# An antibody Fv against a YgiT-type zinc finger protein

The target is a YgiT-type zinc finger protein from the Terrabacteria group: MQRRNARQTMYDDCSFCGGRVQERLIPKVCWWGEQIVAIVDDVPTGVCDQCGEKYYKAQVLKEIEELLAQRDTRKTVCVPLAQYTPA

The starting design is an antibody Fv: VH: EVQLQQSGPELVKPGASVKISCKASGYTFTSYPMNWVKQSPEKSLEWIGEMFTKSGRATYNQNFKAKATLTVDQSSSTAYMQLKSLTSEDSAVYYCARAVLVLLDRLHYLLDVWGTGTTVTVSS VL: DIQMTQSPASLSASVGATVTITCRTSENIYSQLAWYQQRQGKSPQLLVYAASNLADGVPSRFSGSGSGTQYSLKINSLQSEDVARYYCQHSDPDTFTFGGGTQLEIK

The two are predicted to dock like this:
Amino acid sequence: MQRRNARQTMYDDCSFCGGRVQERLIPKVCWWGEQIVAIVDDVPTGVCDQCGEKYYKAQVLKEIEELLAQRDTRKTVCVPLAQYTPA
Amino acid sequence: EVQLQQSGPELVKPGASVKISCKASGYTFTSYPMNWVKQSPEKSLEWIGEMFTKSGRATYNQNFKAKATLTVDQSSSTAYMQLKSLTSEDSAVYYCARAVLVLLDRLHYLLDVWGTGTTVTVSS
Amino acid sequence: DIQMTQSPASLSASVGATVTITCRTSENIYSQLAWYQQRQGKSPQLLVYAASNLADGVPSRFSGSGSGTQYSLKINSLQSEDVARYYCQHSDPDTFTFGGGTQLEIK
């Protein structure tokens, strides 16, 4: 039996290039000024299969806003930091 | 309907302390931080500090660290600000305000609902 | 910290006029700027966020614009109820900065 879940999670075609947009769970990096201030993991994101442009449903963005509102209680992760130095 | 009801006006003598309350209704109190802002008689606005209502931790503007203490009572959905060692320079209207984040290209930090205001008058 | 310079400090205009209030910042704030309206004897209310987005319920005669270090609030077709003090505001995760405010009056 073929699954019909595409209609439940459908995105319009990419507004930039016209490619097909499919949903993936990927991290979203959140910025304040020039600083990264949060990373939200496993965000449902429409990704264009041609150009890689990313699309977010309004409900997902609202859920992220509520998740990030209390900034002092989030987990932290360690990532390598490299300083750009011109040759 | 989101509302922030503040306690009434205070007339106090120099050196005293006051405690201002801000009772929230119409939303989940522990979902959003509460901020406090001073409005001087000259109408300038100064941010005092932010209460993270879920954890009970607060951050302060350096200029107010010795003046203000923020507390919260989650069970009554009420935030408090205590001002100590009052002088005439502390005479102002004090507002609480709920903070929300809006996610666009970048995060946007907004004070979307403001309390009713509490006038503090320090006089001899 | 970011310096916020709001101008003019006060202005008067007739009903029906168009007015513009400016907020300049000491460095690029990436449109992380809000505008607030405070009517006489009332609490401030959010008008504009992210430089150009109207808050819910705000009349379309209000508009925000700008980028980088210069931002503007424009009021078309000024109404008598627009008599108020207007503030711009920038925030970062740890602090807030307000402009000095602009008092708008009707001639």

The site joins a target helix, bearing Leu61, Ile64, Glu65, Leu68 and Ala69, to a strand bearing Lys28, Cys30, Trp31 and Trp32. Loops contribute Gly33, Glu34 and the stretch from Gln70 to Thr73. Numbering is sequential along each chain and follows no antibody convention.

Every structure and binding outcome described here is computed rather than measured. Each mutant is made from the best design so far and compared with it.

## Heavy-chain R106N

Heavy-chain Arg106, in CDR-H3, lies against target Trp31 and Gly33 and hydrogen-bonds to the Gly33 backbone. With asparagine here, predicted affinity rises, and the mutation is kept.

Asn106 preserves that bond and contacts Trp31 and Trp32, while light-chain Gln32 moves its own hydrogen bond from Gly33 to Trp32. The gain may reflect how the two binder residues fit together around this tryptophan.

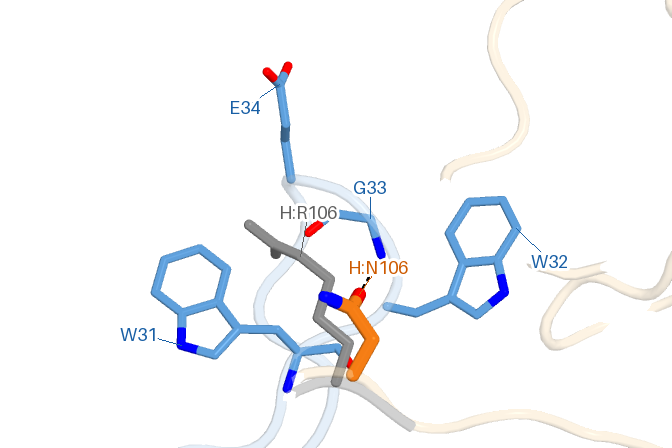
Heavy-chain R106N beside target Trp31, Trp32, Gly33 and Glu34, with the old side chain gray, the new one orange and target residues blue. Dashes in these pictures mark polar contacts in a single prediction; the text follows the consensus of the predictions, so the two can differ.

## Heavy-chain V102R

Arginine replaces heavy-chain Val102, which only grazes Glu65 on the target helix. Computed binding is essentially unchanged, so valine stays.

Arg102 forms a salt bridge with Glu65. The cost of stripping water from both charges and ordering a long side chain may cancel the attraction.

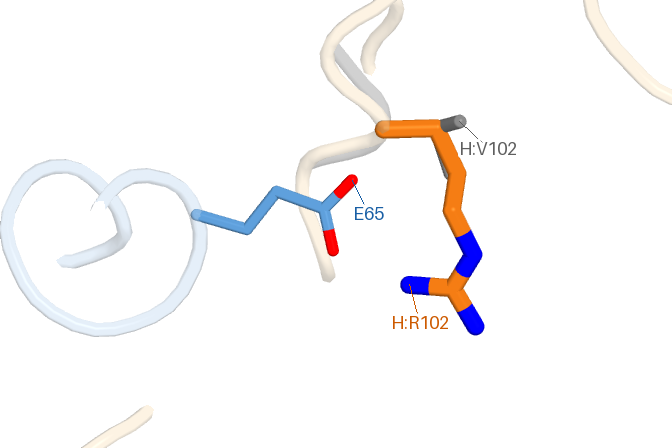
Heavy-chain V102R beside target Glu65.

## Heavy-chain R57Q and light-chain D92N

Two charged residues become amides. Heavy-chain Arg57 makes a salt bridge with target Asp72 and a hydrogen bond to its backbone, and light-chain Asp92 rests against target Trp32. The mutant is a poorer predicted binder and is dropped.

Gln57 has no lasting contact, and Asn92 only brushes Trp32. Heavy-chain Tyr32 also loses its packing with target Ala69, as does light-chain His90 with Trp32. This mutant alone cannot apportion the loss.

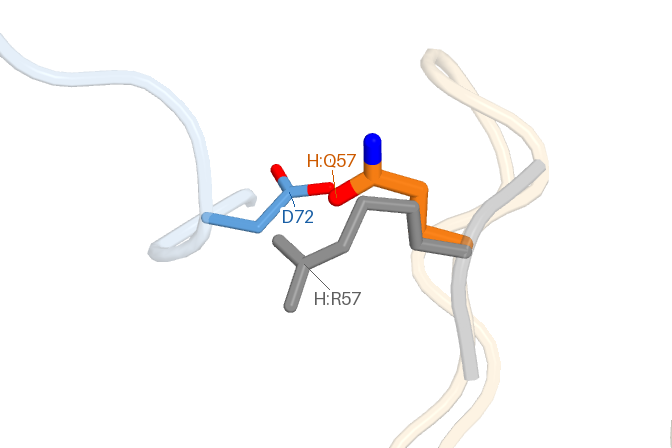
Heavy-chain R57Q near target Asp72.

## Heavy-chain L101V

Heavy-chain Leu101, which sits against target Glu65 and Leu68, is shortened to valine. This mutant comes out ahead in the prediction and becomes the best design so far.

Val101 makes only glancing contact with Glu65, Leu68 and Ala69, so the contacts do not explain the gain. A compact, beta-branched residue may let CDR-H3 settle more easily against the helix.

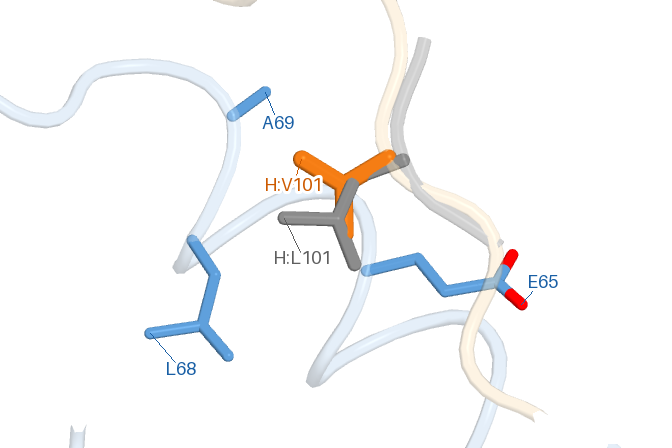
Heavy-chain L101V with target Glu65, Leu68 and Ala69.

## Heavy-chain S31Y

In CDR-H1, tyrosine replaces heavy-chain Ser31, which skims target Glu66, Ala69 and Gln70. Predicted affinity holds level, and serine is retained.

Tyr31 meets the same residues just as lightly, suggesting that the ring finds nowhere to bury itself.

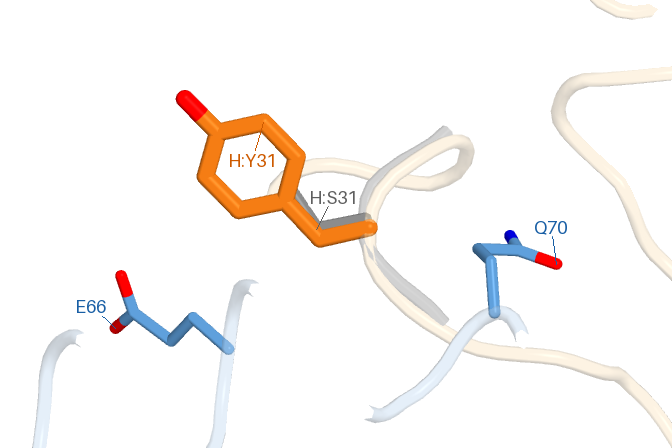
Heavy-chain S31Y near target Glu66 and Gln70.

## Heavy-chain S31A and F52W

Heavy-chain Ser31, at the fringe of target Glu66, Ala69 and Gln70, becomes alanine. Heavy-chain Phe52, lying against target Arg71 and Asp72, becomes tryptophan. Predicted binding is weaker, and neither mutation is kept.

Ala31 retains the faint contacts of serine, while Trp52 extends its packing to Gln70. The larger ring may fit this loop less comfortably, although neither mutation is tested alone.

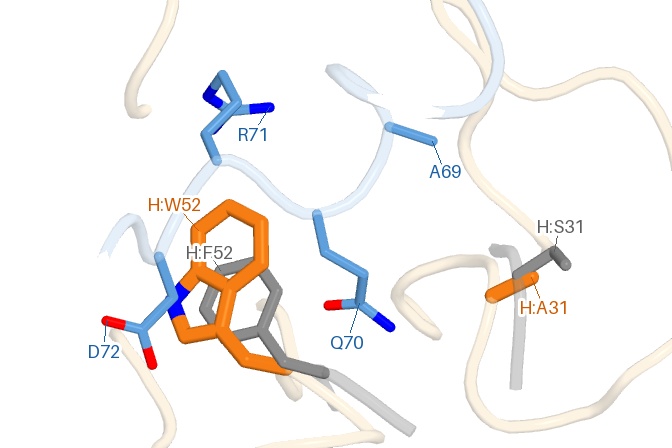
Heavy-chain F52W and S31A with target Ala69, Gln70, Arg71 and Asp72.

## Light-chain Y30N

Light-chain Tyr30, in CDR-L1, covers target Gly33 and Glu34 and hydrogen-bonds to the glutamate. Changing it to asparagine leaves computed binding about where it was, so tyrosine remains.

Asn30 contacts only Gly33, and elsewhere heavy-chain Arg57 gains a hydrogen bond to the target Asp72 backbone. The Glu34 contact appears dispensable, unless that new bond offsets its loss.

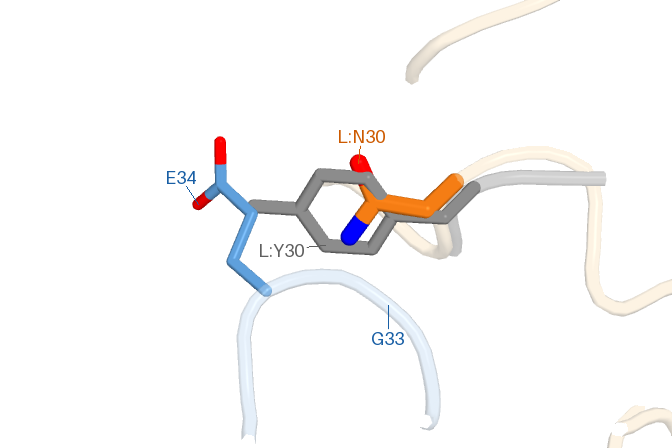
Light-chain Y30N beside target Gly33 and Glu34.

## Light-chain D92N

Light-chain Asp92, against target Trp32, now becomes asparagine on its own. The prediction shows little difference, and the mutation is set aside.

Asn92 still leans on Trp32, so the charge seems unnecessary. This points to heavy-chain R57Q as the likelier liability in the earlier pair, though the design has since acquired heavy-chain Val101.

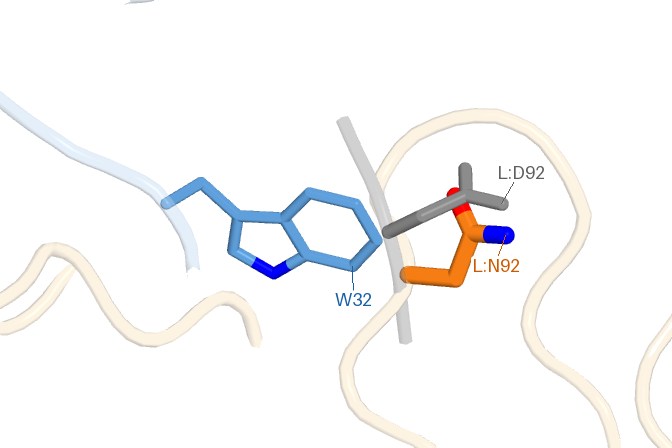
Light-chain D92N beside target Trp32.

## Heavy-chain V102R alongside Val101

Heavy-chain Val102, still in faint contact with target Glu65, is again changed to arginine, now with valine as its neighbour. Predicted affinity hardly moves, and Val102 stays.

The Glu65 salt bridge forms again, while heavy-chain Arg57 comes near the like charge of target Arg74. In both settings, the added ion pair brings no evident net benefit.

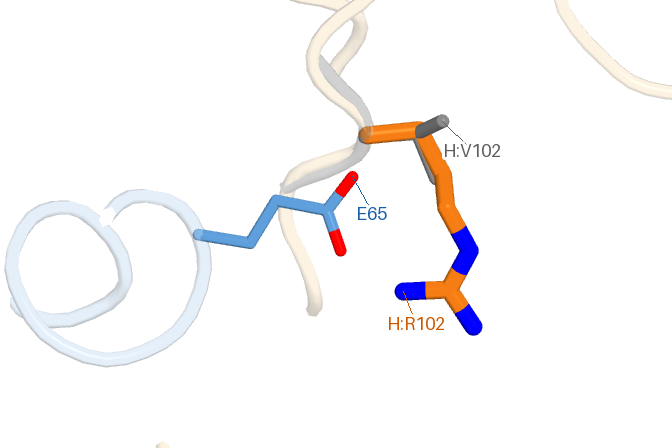
Heavy-chain V102R with target Glu65.

## Light-chain Y30R

Arginine replaces light-chain Tyr30, which contacts target Gly33 and hydrogen-bonds to Glu34. The mutant is a comparable predicted binder and is not adopted.

Arg30 contacts both residues and makes a salt bridge with Glu34. Heavy-chain Arg57 gains a bond to the target Asp72 backbone, while heavy-chain Lys54 loses contact with target Gln70. Similar results with tyrosine, asparagine and arginine suggest a tolerant position.

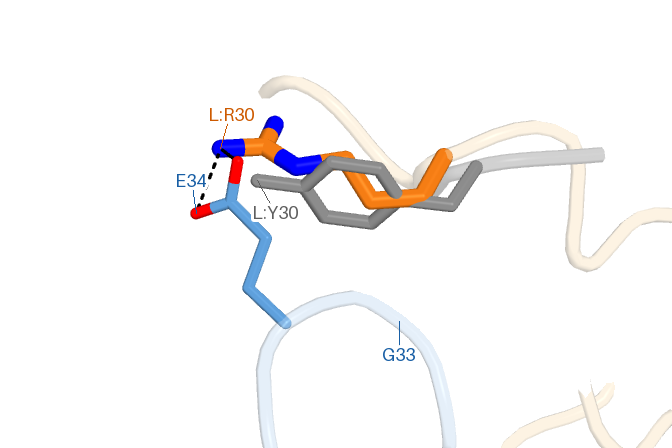
Light-chain Y30R with target Gly33 and Glu34.

## Heavy-chain L107R

Heavy-chain Leu107 nestles against target Cys30 and Leu68, and its backbone hydrogen-bonds to that of target Trp31. On mutation to arginine, predicted affinity falls sharply, and leucine is kept.

The mutant cannot be placed reliably on the target, so its contacts are unknown. A charged group is probably hard to accommodate on the nonpolar patch where strand meets helix.

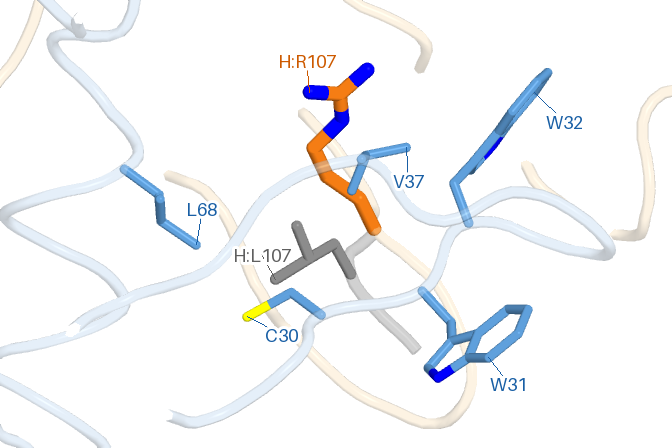
Heavy-chain L107R with target Cys30, Trp31, Trp32, Val37 and Leu68.

## Heavy-chain R57Q and V101L

Heavy-chain Arg57, at this stage just brushing target Asp72 and Thr73, becomes glutamine. Heavy-chain Val101, lightly touching target Glu65, Leu68 and Ala69, reverts to leucine. The pair comes out behind in the prediction and is discarded.

Gln57 again finds no stable partner, and Leu101 presses against Trp32, Leu68 and Ala69. Packing is lost between heavy-chain Phe52 and target Asp72, and between heavy-chain Tyr109 and target Arg71. Earlier results make both mutations plausible contributors.

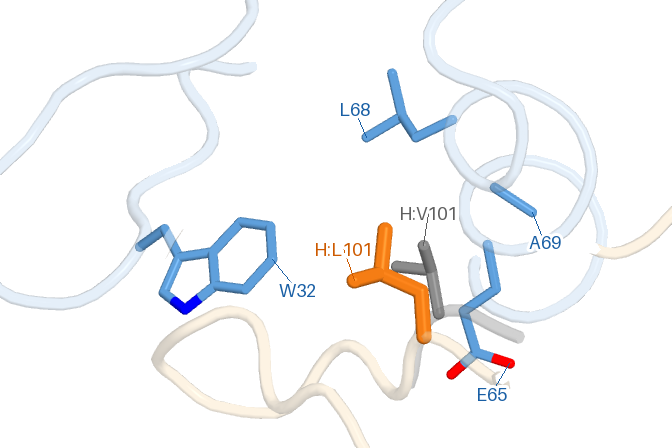
Heavy-chain V101L with target Trp32, Glu65, Leu68 and Ala69.

## Heavy-chain L107P

Proline replaces heavy-chain Leu107, the residue that touches target Cys30 and Leu68 and pairs with the Trp31 backbone. Computed binding goes down steeply, and the mutant is rejected.

Pro107 keeps the nonpolar contacts but loses the backbone bond. Heavy-chain Asn106 loses its Trp32 packing and Gly33 bond, and heavy-chain Tyr32 shifts from target Ala69 to Glu66. Proline lacks an amide hydrogen and constrains the backbone, which probably disrupts the loop's alignment with the strand.

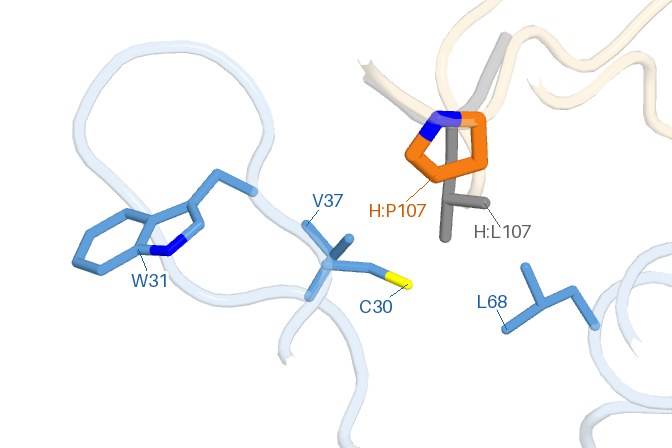
Heavy-chain L107P with target Cys30, Trp31, Val37 and Leu68.

## Light-chain Q32R

Light-chain Gln32 lies against target Trp32 and hydrogen-bonds to it. Substituting arginine gives a poorer predicted binder, so the mutation is not kept.

Arg32 maintains the packing without the hydrogen bond. An amide oxygen can accept a bond from the indole NH, whereas the arginine side chain cannot, which may account for the difference.

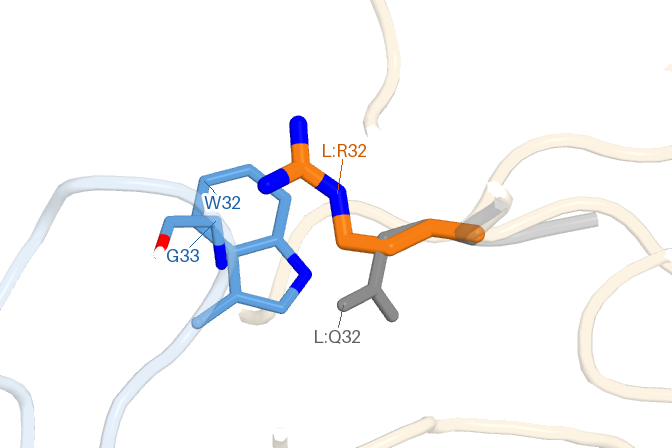
Light-chain Q32R beside target Trp32 and Gly33.

## Heavy-chain N106R and light-chain Q32N

Heavy-chain Asn106, which contacts target Trp31 and Trp32 and bonds to the Gly33 backbone, returns to arginine. Light-chain Gln32, the hydrogen-bond partner of Trp32, shortens to asparagine. Predicted binding is stronger, and both mutations are carried forward.

Arg106 resumes its original contacts with Trp31 and Gly33. Asn32 keeps the packing and hydrogen bond with Trp32, although light-chain His90 loses contact with that ring. The shorter amide may hold Trp32 while leaving room for arginine, which would explain why asparagine at heavy-chain 106 was preferred alongside Gln32. Neither mutation can be credited alone.

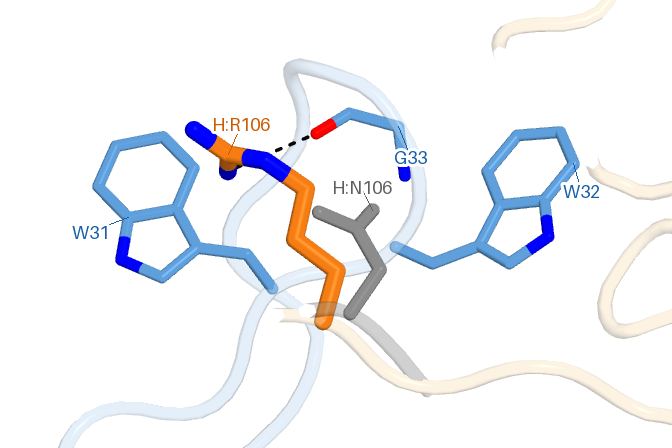
Heavy-chain N106R with target Trp31, Trp32 and Gly33.

## Heavy-chain F52Y and light-chain P93R

Tyrosine replaces heavy-chain Phe52, against target Arg71 and Asp72. Arginine replaces light-chain Pro93, which touches target Trp32 and bonds through its backbone to Arg71. Computed binding goes down, and the pair is dropped.

All these contacts persist, and Arg93 also reaches target Val37, so they offer no clear explanation. Losing proline's rigidity, adding charge near Arg71 or burying a hydroxyl could each carry a cost.

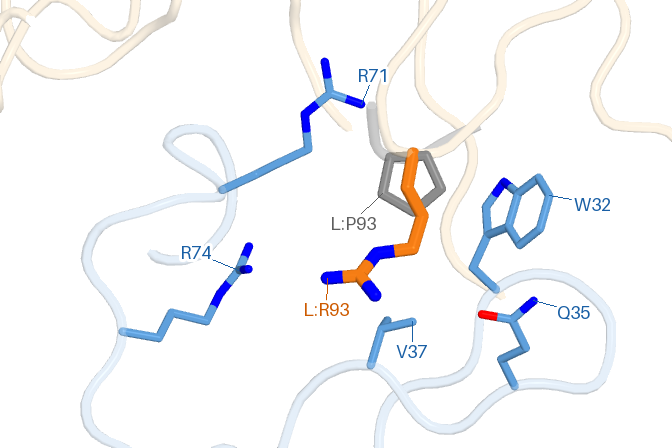
Light-chain P93R with target Trp32, Gln35, Val37, Arg71 and Arg74.

## Heavy-chain S31N

Heavy-chain Ser31, still grazing target Glu66, Ala69 and Gln70, becomes asparagine. Predicted affinity is much the same, and serine stays.

Asn31 makes equally slight contacts, consistent with a position at the edge of the interface.

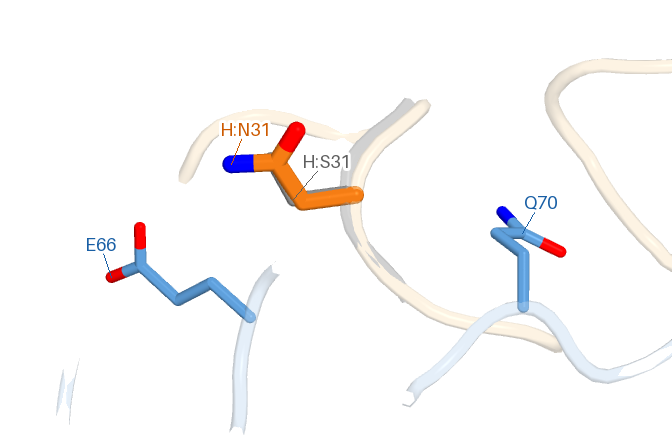
Heavy-chain S31N near target Glu66 and Gln70.

## What the target wants from a binder

The best design overall comes from the mutant combining heavy-chain N106R and light-chain Q32N: VH: EVQLQQSGPELVKPGASVKISCKASGYTFTSYPMNWVKQSPEKSLEWIGEMFTKSGRATYNQNFKAKATLTVDQSSSTAYMQLKSLTSEDSAVYYCARAVVVLLDRLHYLLDVWGTGTTVTVSS VL: DIQMTQSPASLSASVGATVTITCRTSENIYSNLAWYQQRQGKSPQLLVYAASNLADGVPSRFSGSGSGTQYSLKINSLQSEDVARYYCQHSDPDTFTFGGGTQLEIK

With heavy-chain Arg106 restored, it differs from the start only by heavy-chain L101V and light-chain Q32N. It is a far better predicted binder than the starting design, and its interface is modelled with moderate confidence.

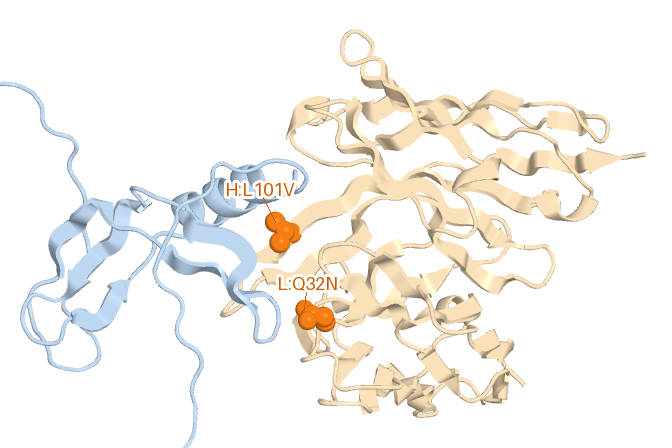
The whole final complex, with the target pale blue, the binder pale orange and the side chains changed by heavy-chain L101V and light-chain Q32N as orange spheres.

The predictions favor a nonpolar CDR-H3 surface spanning helix and strand. Heavy-chain Leu107 is the most sensitive position tested, combining a hydrophobic side chain at target Cys30 and Leu68 with a backbone that pairs with Trp31. Compact valine is preferred to leucine at heavy-chain 101. Heavy-chain Leu103, never varied, covers target Lys28, Leu61, Ile64 and Glu65.

Around target Trp32, the predictions favor a neutral amide at light-chain 32, chosen together with heavy-chain 106. Asparagine and arginine, respectively, are the best pairing tried. Along target Gln70 to Asp72, they favor keeping heavy-chain Phe52 and Arg57 and light-chain Pro93, though that evidence comes from double mutants. Heavy-chain Glu50, Thr53 and Ser55 supply untested polar contacts to the same loop.

Extra salt bridges to target Glu34 or Glu65, and larger residues at heavy-chain 31, bring no predicted gain. The clearest things to avoid are arginine at light-chain 32 and, above all, arginine or proline at heavy-chain 107.